A glutamate on a β-strand of Bgt-20383, a protein from the powdery mildew fungus Blumeria graminis, marks the site studied here. A nanobody meets its side chain with one loop, CDR2, and its backbone with another, CDR3. Every structure and outcome below reflects how a structure prediction model sees the interface, and none comes from a laboratory measurement.

The target sequence: MKIGLSSLTILSSLFLPALGLVGYYCGSDTITSDMTDNAIGESMRVAREKPDGYLQNLPINAQIEFQIQFNSRQEPGNTFWVTHNKRGDLRSVYYISQGHKSDCPNKSLEIYSQGSFFE

The starting nanobody: QVQLQESGGGLVQAGGSLRLSCAASGNTDSINTMGWYRQAPGKEREFVAGITWSGSTNYADSVKGRFTISRDNAKNTVYLQMNSLKPEDTAVYYCAVNKNIGVLGPGLYDYWGQGTQVTVSS

Backbone model:
């Protein structure tokens, strides 16, 4: 279903799940749970590929940060980031604008998975 | 392959200051965390300070308030400003970097420099 107004109503009649989507508000941009999951997945892949048990040997409370692959059209130059633990559990989402770091508050998204808000 | 070259070490009296630099060269794409470790004779290497690409910093408790880490991403260079130096700060200081991921605080790093000696006399 496309992103149009009320087109999400049609999706509900198709029994699409409305659960599990989380959006993070990073200024004028929204970072979805799919985007954070993808970033953490890539971060964990990189950590696991390092030699000599790198990931296993990190301290138990280690935090890892990794850039989310997303380019804001509204705020060019902003970068978007996750932090996660050594098991891949998300800890925070934040963005950097003009060198200034800001947390991204989360909100549950009712019905989204795709389309025009991914870039 | 990343090569790291430290500079700025030397002999200084207690209470003095030094500024260490570490320039990364070679395949520097995707460098993220840059940091400093130190090792005194007969002791294990210990974390001093780190800074991620995003600018997040972390310091060992023993240097908080005296040392400041900074970086110039265009030059792939990390700096350690060391003020109010004490004889206990005497060590070989090593630069280290991780590619692709940023590690906040102590950890294992992908590449290491050869070290620069800092000696603080009383």
């Amino acid at each position: 279903m496309k992103i149009g107004l009320s087109s999400l109503t049609i999706l509900s009649s198709l029994f699409l799940p409305a659960l599990g989507l989380v959006g993070y508000y990073c200024g004028s941009d929204t970072i979805t749970s799919d985007m954070t999951d993808n970033a953490i997945g890539e971060s964990m892949r990189v950590a696991r590929e390092k030699p000599d048990g790198y990931l296993q040997n990190l301290p138990i409370n280690a935090q890892i940060e990794f850039q989310i692959q997303f380019n804001s059209r509204q705020e060019p130059g902003n970068t978007f980031w996750v932090t996660h633990n050594k098991r891949g559990d998300l800890r925070s989402v934040y963005y950097i604008s003009q060198g200034h770091k800001s947390d991204c508050p989360n909100k549950s998204l009712e019905i989204y998975s795709q389309g025009s808000f991914f870039e | 392959q990343v090569q790291l070259q430290e500079s700025g070490g030397g002999l200084v009296q207690a209470g003095g200051s030094l500024r260490l630099s570490c320039a990364a060269s070679g395949n520097t794409d995707s460098i993220n965390t840059m940091g400093w470790y130190r090792q005194a004779p007969g002791k294990e290497r210990e974390f001093v300070a780190g800074i991620t690409w995003s600018g997040s910093t972390n310091y060992a408790d023993s240097v908080k308030g005296r040392f400041t880490i900074s970086r110039d991403n265009a030059k792939n260079t990390v700096y350690l400003q060391m003020n109010s130096l004490k004889p206990e700060d005497t060590a070989v200081y090593y630069c280290a970097v991780n590619k692709n991921i940023g590690v906040l605080g102590p950890g294992l790093y992908d590449y290491w420099g050869q070290g620069t000696q800092v000696t603080v006399s009383s």

Numbering runs sequentially along each chain, with no antibody scheme, which makes the glutamate Glu65. In the starting design, CDR3 pairs with target Gln63 and Glu65 and reaches a largely hydrophobic patch around Val46, Tyr54, Ile64 and Phe66, while CDR2 lies against target Trp81. Each candidate is made from the running best, initially this design.

What happens with I101F, at a CDR3 isoleucine that nestles among target Val46, Ala47, Lys50, Tyr54, Ile64 and Phe66? Computed binding goes down, and the starting design remains the running best. The candidate has no reliable placement on the target, so its contacts are unknown. A rigid ring may be too bulky for the space that isoleucine fills.

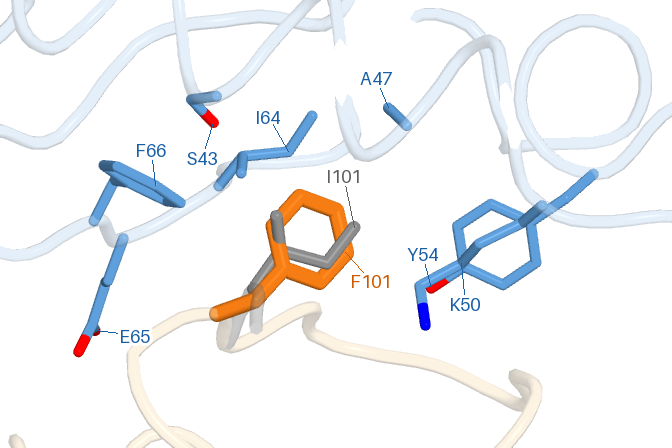
I101F, with the old side chain in gray, the new one in orange and target residues, including Tyr54, Ile64 and Phe66, in blue. Each close-up shows one of several predicted models, with close polar atoms joined by dashes; the text follows the consensus of the predictions, so the two can differ.

Next door, binder Asn100 rests against target Val46, so how does N100F fare? This candidate is expected to be a stronger binder and becomes the running best. Phe100 touches the same valine, and a broad nonpolar ring probably suits its methyl groups better than a polar amide does.

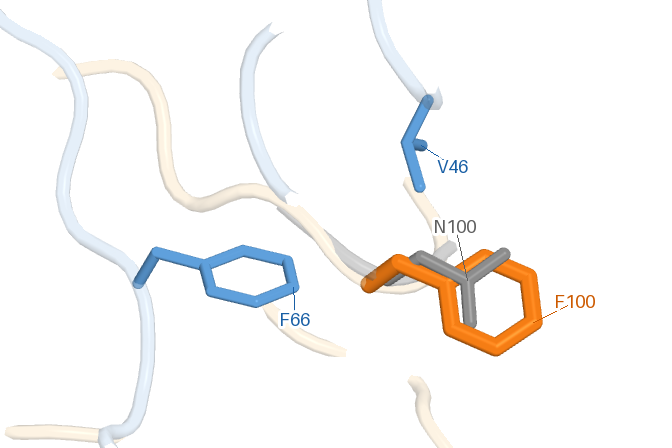
N100F beside target Val46 and Phe66.

What comes of making V103I and L104Q together in CDR3? Binder Val103 grazes target Tyr54, Leu58 and Gln63, while Leu104 lies against Gln63 and pairs with its backbone. Computed binding goes up sharply, and both edits join the running best.

Ile103 adds a light touch on target Ile64. Gln104 keeps the leucine's contacts, adds hydrogen bonds to target Gln63 and Glu65, and leans on Glu65. Elsewhere, binder Trp53 eases away from target Trp81, Ser56 loses its hydrogen bond to target Lys101, and Ile101 loses its packing against target Ala47. An amide plausibly suits the strand's polar side chains better than leucine, but neither edit can take the credit alone.

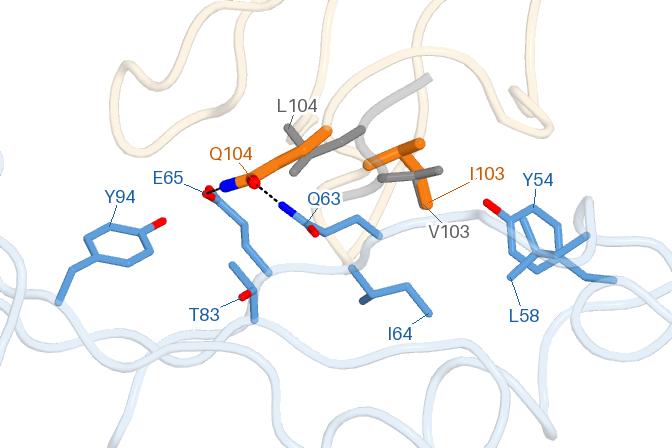
V103I and L104Q with target Tyr54, Leu58, Gln63, Ile64 and Glu65.

How does F100L, which trades the ring resting on target Val46 for a branched aliphatic chain, affect the design? It is expected to be a much weaker binder, so Phe100 stays. Leu100 still meets the valine, although binder Gln104 loses a hydrogen bond to target Gln63. The local contacts do not explain so large a drop, but the results with asparagine and leucine suggest that the ring's size or shape matters beyond hydrophobicity.

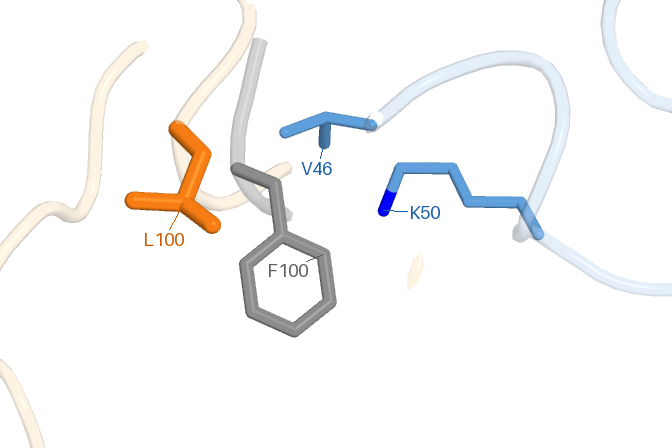
F100L near target Val46 and Lys50.

Gly102 in CDR3 shares a backbone hydrogen bond with target Glu65, so what does G102T do? Computed binding goes down steeply, and the edit is dropped. No dependable arrangement of the complex emerges. Threonine adds a side chain where there is none and may crowd the spot where the two chains pair.

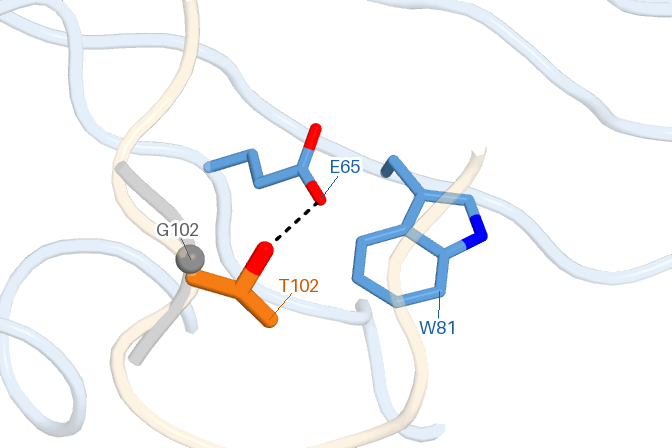
G102T with target Glu65 and Trp81.

What if I101S puts a small hydroxyl side chain where isoleucine now contacts target Val46, Tyr54, Ile64 and Phe66? The result is expected to be a far weaker binder than the running best, and its position on the target is uncertain, so isoleucine stays. Serine probably leaves the hydrophobic patch poorly covered. Together with the phenylalanine result, this suggests a need for a nonpolar side chain of moderate size.

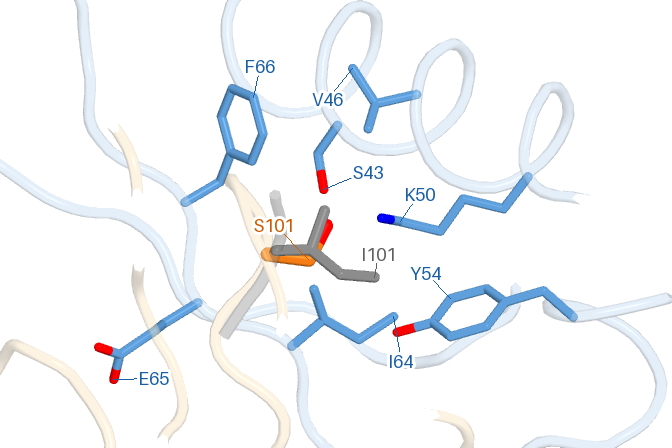
I101S among target Val46, Tyr54, Ile64 and Phe66.

Farther along CDR3, Gly107 only brushes target Pro59, so what is the effect of G107S? Computed binding goes down a long way, and glycine stays. The model cannot settle on a bound arrangement, and the faint original contact explains little. Glycine may let the loop adopt backbone angles that are costly for other residues.

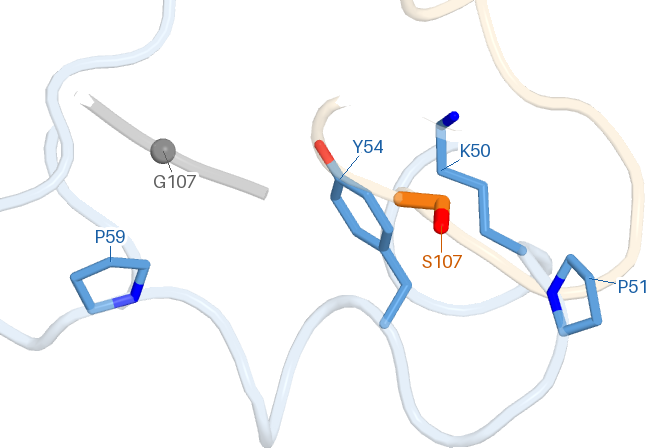
G107S laid onto the earlier design's pose, near target Lys50, Pro51, Tyr54 and Pro59.

How does the design respond when G107D changes that same glycine near target Pro59 and D110K replaces the CDR3 aspartate that forms a salt bridge with target Lys50? This candidate is expected to be a much weaker binder, and neither edit is kept. It cannot be placed with confidence. Lys110 could repel the target's lysine and Asp107 could strain the loop, but their effects cannot be separated here.

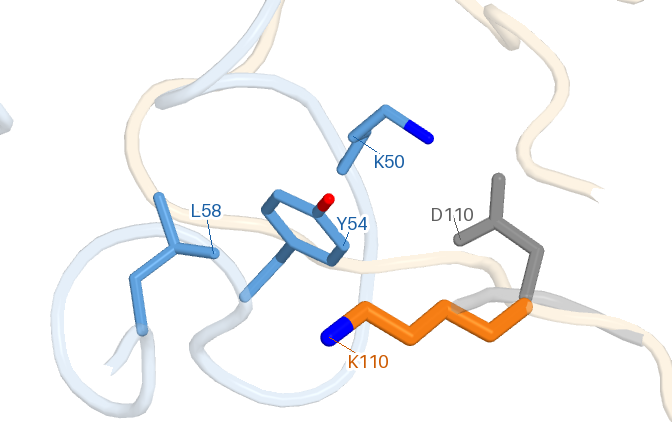
D110K laid onto the earlier design's pose, with target Lys50, Tyr54 and Leu58.

What does G102P do at the glycine that pairs with the backbone of target Glu65? Computed binding goes down heavily, leaving the running best unchanged. There is no trustworthy structure to inspect. Besides adding bulk, proline lacks a backbone amide hydrogen and restricts the chain's angles, either of which could upset strand pairing.

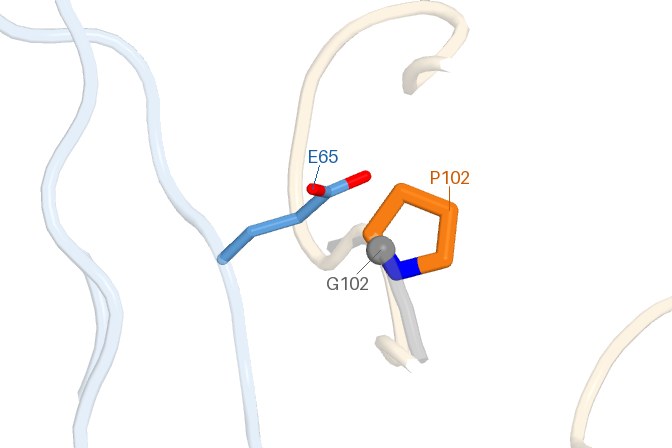
G102P next to target Glu65.

What follows from enlarging two side chains by a carbon each, with S54T and D110E? Ser54 in CDR2 hydrogen-bonds to target Glu65 and touches Trp81, while binder Asp110 pairs with target Lys50. The candidate is expected to be a far weaker binder, and both edits are discarded.

Thr54 retains the serine's contacts, adds hydrogen bonds to target Glu65 and Tyr94, and sits against Glu65, Tyr94 and Ile96. Glu110 keeps the salt bridge and lies along the lysine. However, binder Ser56 loses a hydrogen bond to target Glu65, and binder Gln104 loses both a hydrogen bond to Gln63 and its packing against Glu65. The extra bulk may disturb the polar network despite the local gains, and either edit could be responsible.

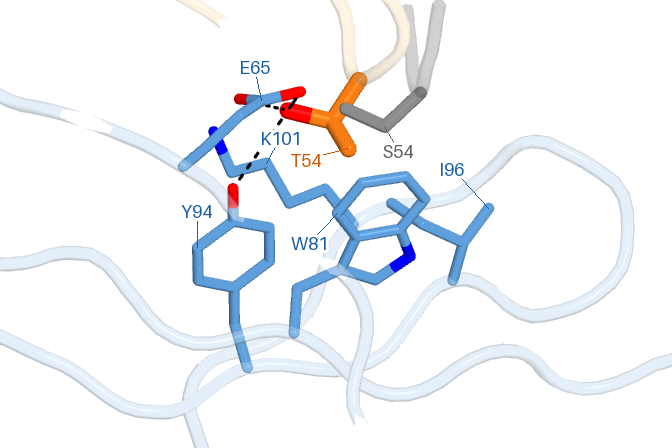
S54T with target Glu65, Trp81, Tyr94, Ile96 and Lys101.

Binder Gln104 pairs with the backbone of target Gln63 and both touches and hydrogen-bonds to Gln63 and Glu65, so how does Q104N compare? Computed binding goes down greatly, and glutamine is retained. The predicted complex is too uncertain to yield contacts. Asparagine offers the same amide on a shorter stalk, which may not reach those partners.

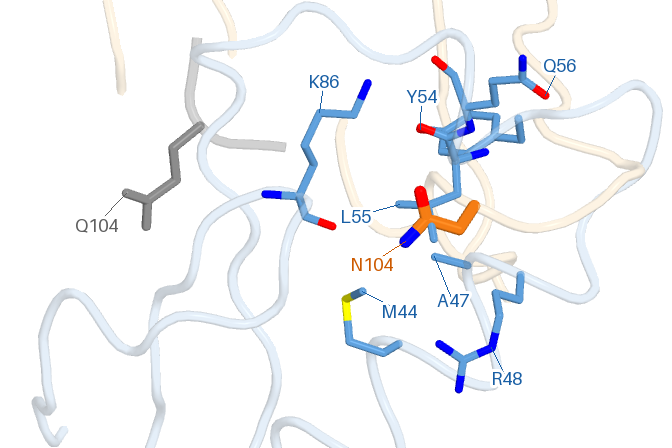
Q104N laid onto the earlier design's pose, with target residues including Met44, Arg48, Tyr54 and Gln56.

How does G102N fare, with an amide side chain where glycine bonds to the backbone of target Glu65? It is expected to be a far weaker binder and is set aside. Its orientation on the target is unresolved. Asparagine can mimic some of glycine's backbone angles, so a lack of room is a plausible cause.

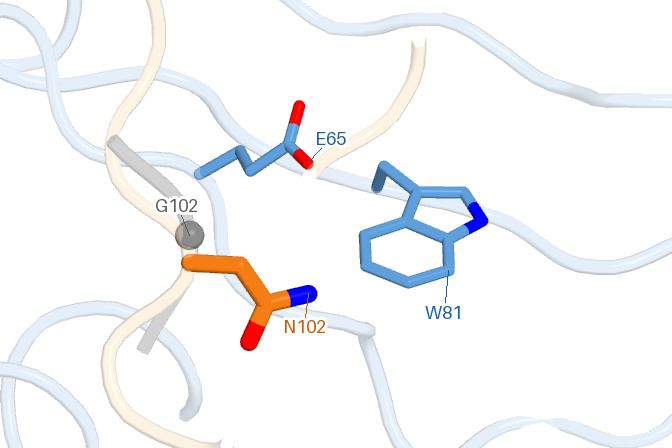
G102N with target Glu65 and Trp81.

What about I103F, at a binder isoleucine that lightly touches target Tyr54, Leu58, Gln63 and Ile64? This is expected to be a much weaker binder, so Ile103 stays. No convincing binding mode is found. Light contact need not mean spare room, and the β-branched valine and isoleucine may also support an extended backbone better than phenylalanine.

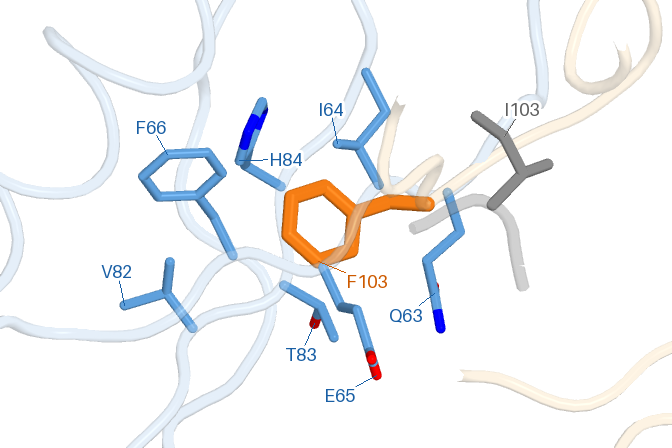
I103F laid onto the earlier design's pose, near target Gln63, Ile64, Glu65 and Phe66.

In CDR2, Trp53 now only skims target Glu65 and Trp81, so what does W53M do? Computed binding goes up, and this candidate becomes the running best. Met53 settles against target Trp81. Binder Ser54 gains a hydrogen bond from its backbone to target Glu65 and a contact with Ile96, while binder Ser56 loses its hydrogen bond to Glu65. The slimmer, flexible methionine may let the loop sit more snugly.

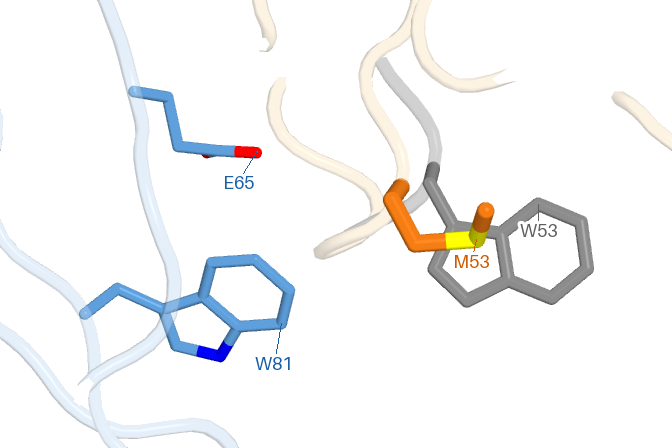
W53M beside target Glu65 and Trp81.

What results when G102V puts a small hydrophobic side chain at the backbone pairing with target Glu65? The candidate is expected to be a much weaker binder, and glycine remains. Its bound structure is unreliable, as with threonine, proline and asparagine. Such different residues behaving alike suggests that the position has little space for any side chain.

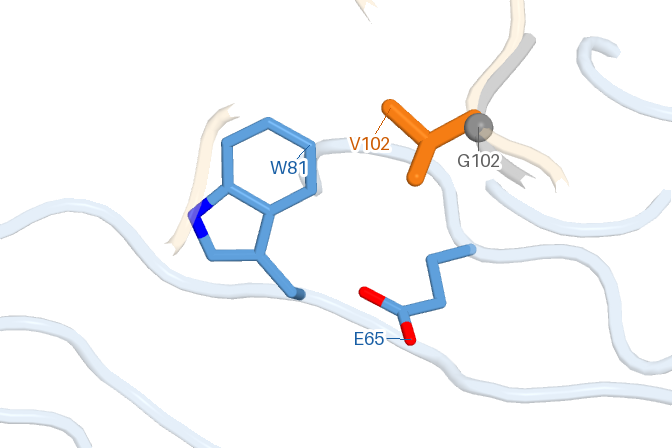
G102V with target Glu65 and Trp81.

Binder Ser54 now hydrogen-bonds to target Glu65 through both backbone and side chain and touches Trp81 and Ile96, so how does S54W compare? Computed binding goes down sharply, and the edit is not kept. Trp54 still meets Trp81 and Ile96, but the bonds to Glu65 are gone, and binder Gln104 loses a hydrogen bond to target Tyr94. Packing by a large ring apparently cannot make up for those polar contacts.

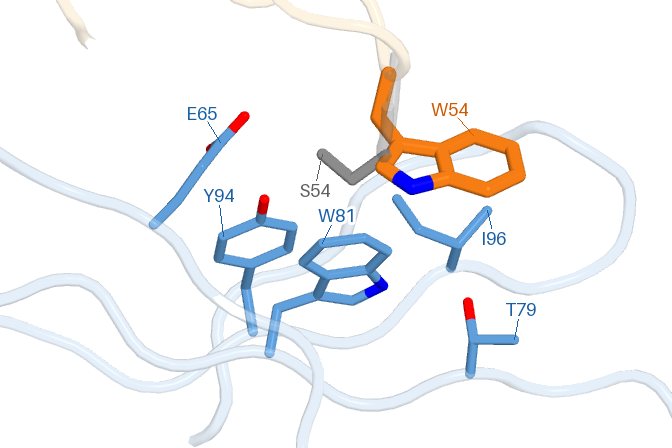
S54W among target Glu65, Trp81, Tyr94 and Ile96.

What does S54M do at the same serine, bonded to target Glu65 and resting on Trp81 and Ile96? It is expected to give a far weaker binder, so serine stays. Met54 keeps the packing but loses the hydrogen bonds to Glu65. Binder Ser56 regains its bond to that glutamate, while Gln104 loses its bond to target Tyr94. A small hydroxyl side chain seems to fit here best. Threonine may already be too large, although it is seen only alongside D110E.

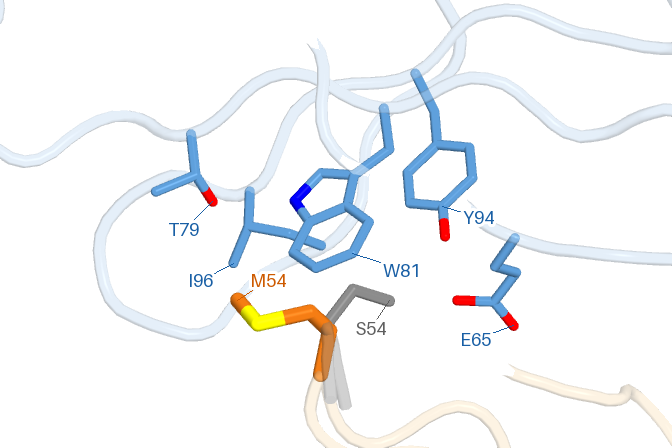
S54M among target Glu65, Trp81, Tyr94 and Ile96.

The overall best design carries W53M, N100F, V103I and L104Q. It is expected to be a much stronger binder than the start, and its interface is predicted with confidence.

Its sequence: QVQLQESGGGLVQAGGSLRLSCAASGNTDSINTMGWYRQAPGKEREFVAGITMSGSTNYADSVKGRFTISRDNAKNTVYLQMNSLKPEDTAVYYCAVNKFIGIQGPGLYDYWGQGTQVTVSS

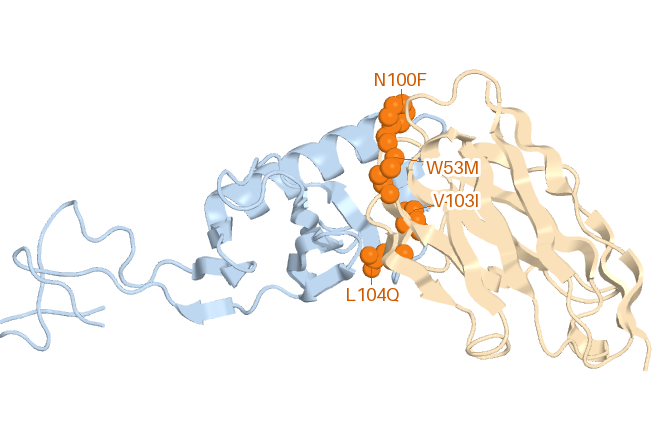
The whole final complex, with the target in pale blue, the binder in pale orange and the side chains changed by W53M, N100F, V103I and L104Q as orange spheres.

The predictions favor a binder that pairs its backbone with the target strand at Gln63 and Glu65, through Gly102 and Gln104, and surrounds the glutamate with hydrogen-bond donors from Thr52, Ser54 and Gln104. On the hydrophobic patch, they favor a medium nonpolar side chain at binder position 101, an aromatic ring at 100 against target Val46, and a β-branched residue at 103. A flexible methionine at 53 suits target Trp81. Binder Asn98, Lys99 and Leu108 complete the interface around target Lys50 and Tyr54, along with the salt bridge from Asp110.

The predictions disfavor replacing the binder's glycines at 102 and 107, placing a ring at 101 or 103, shrinking 101 to serine, trading the ring at 100 for leucine, shortening Gln104 and putting bulk at 54. Aspartate is the cautious choice at 110, though its replacements appear only together with other edits.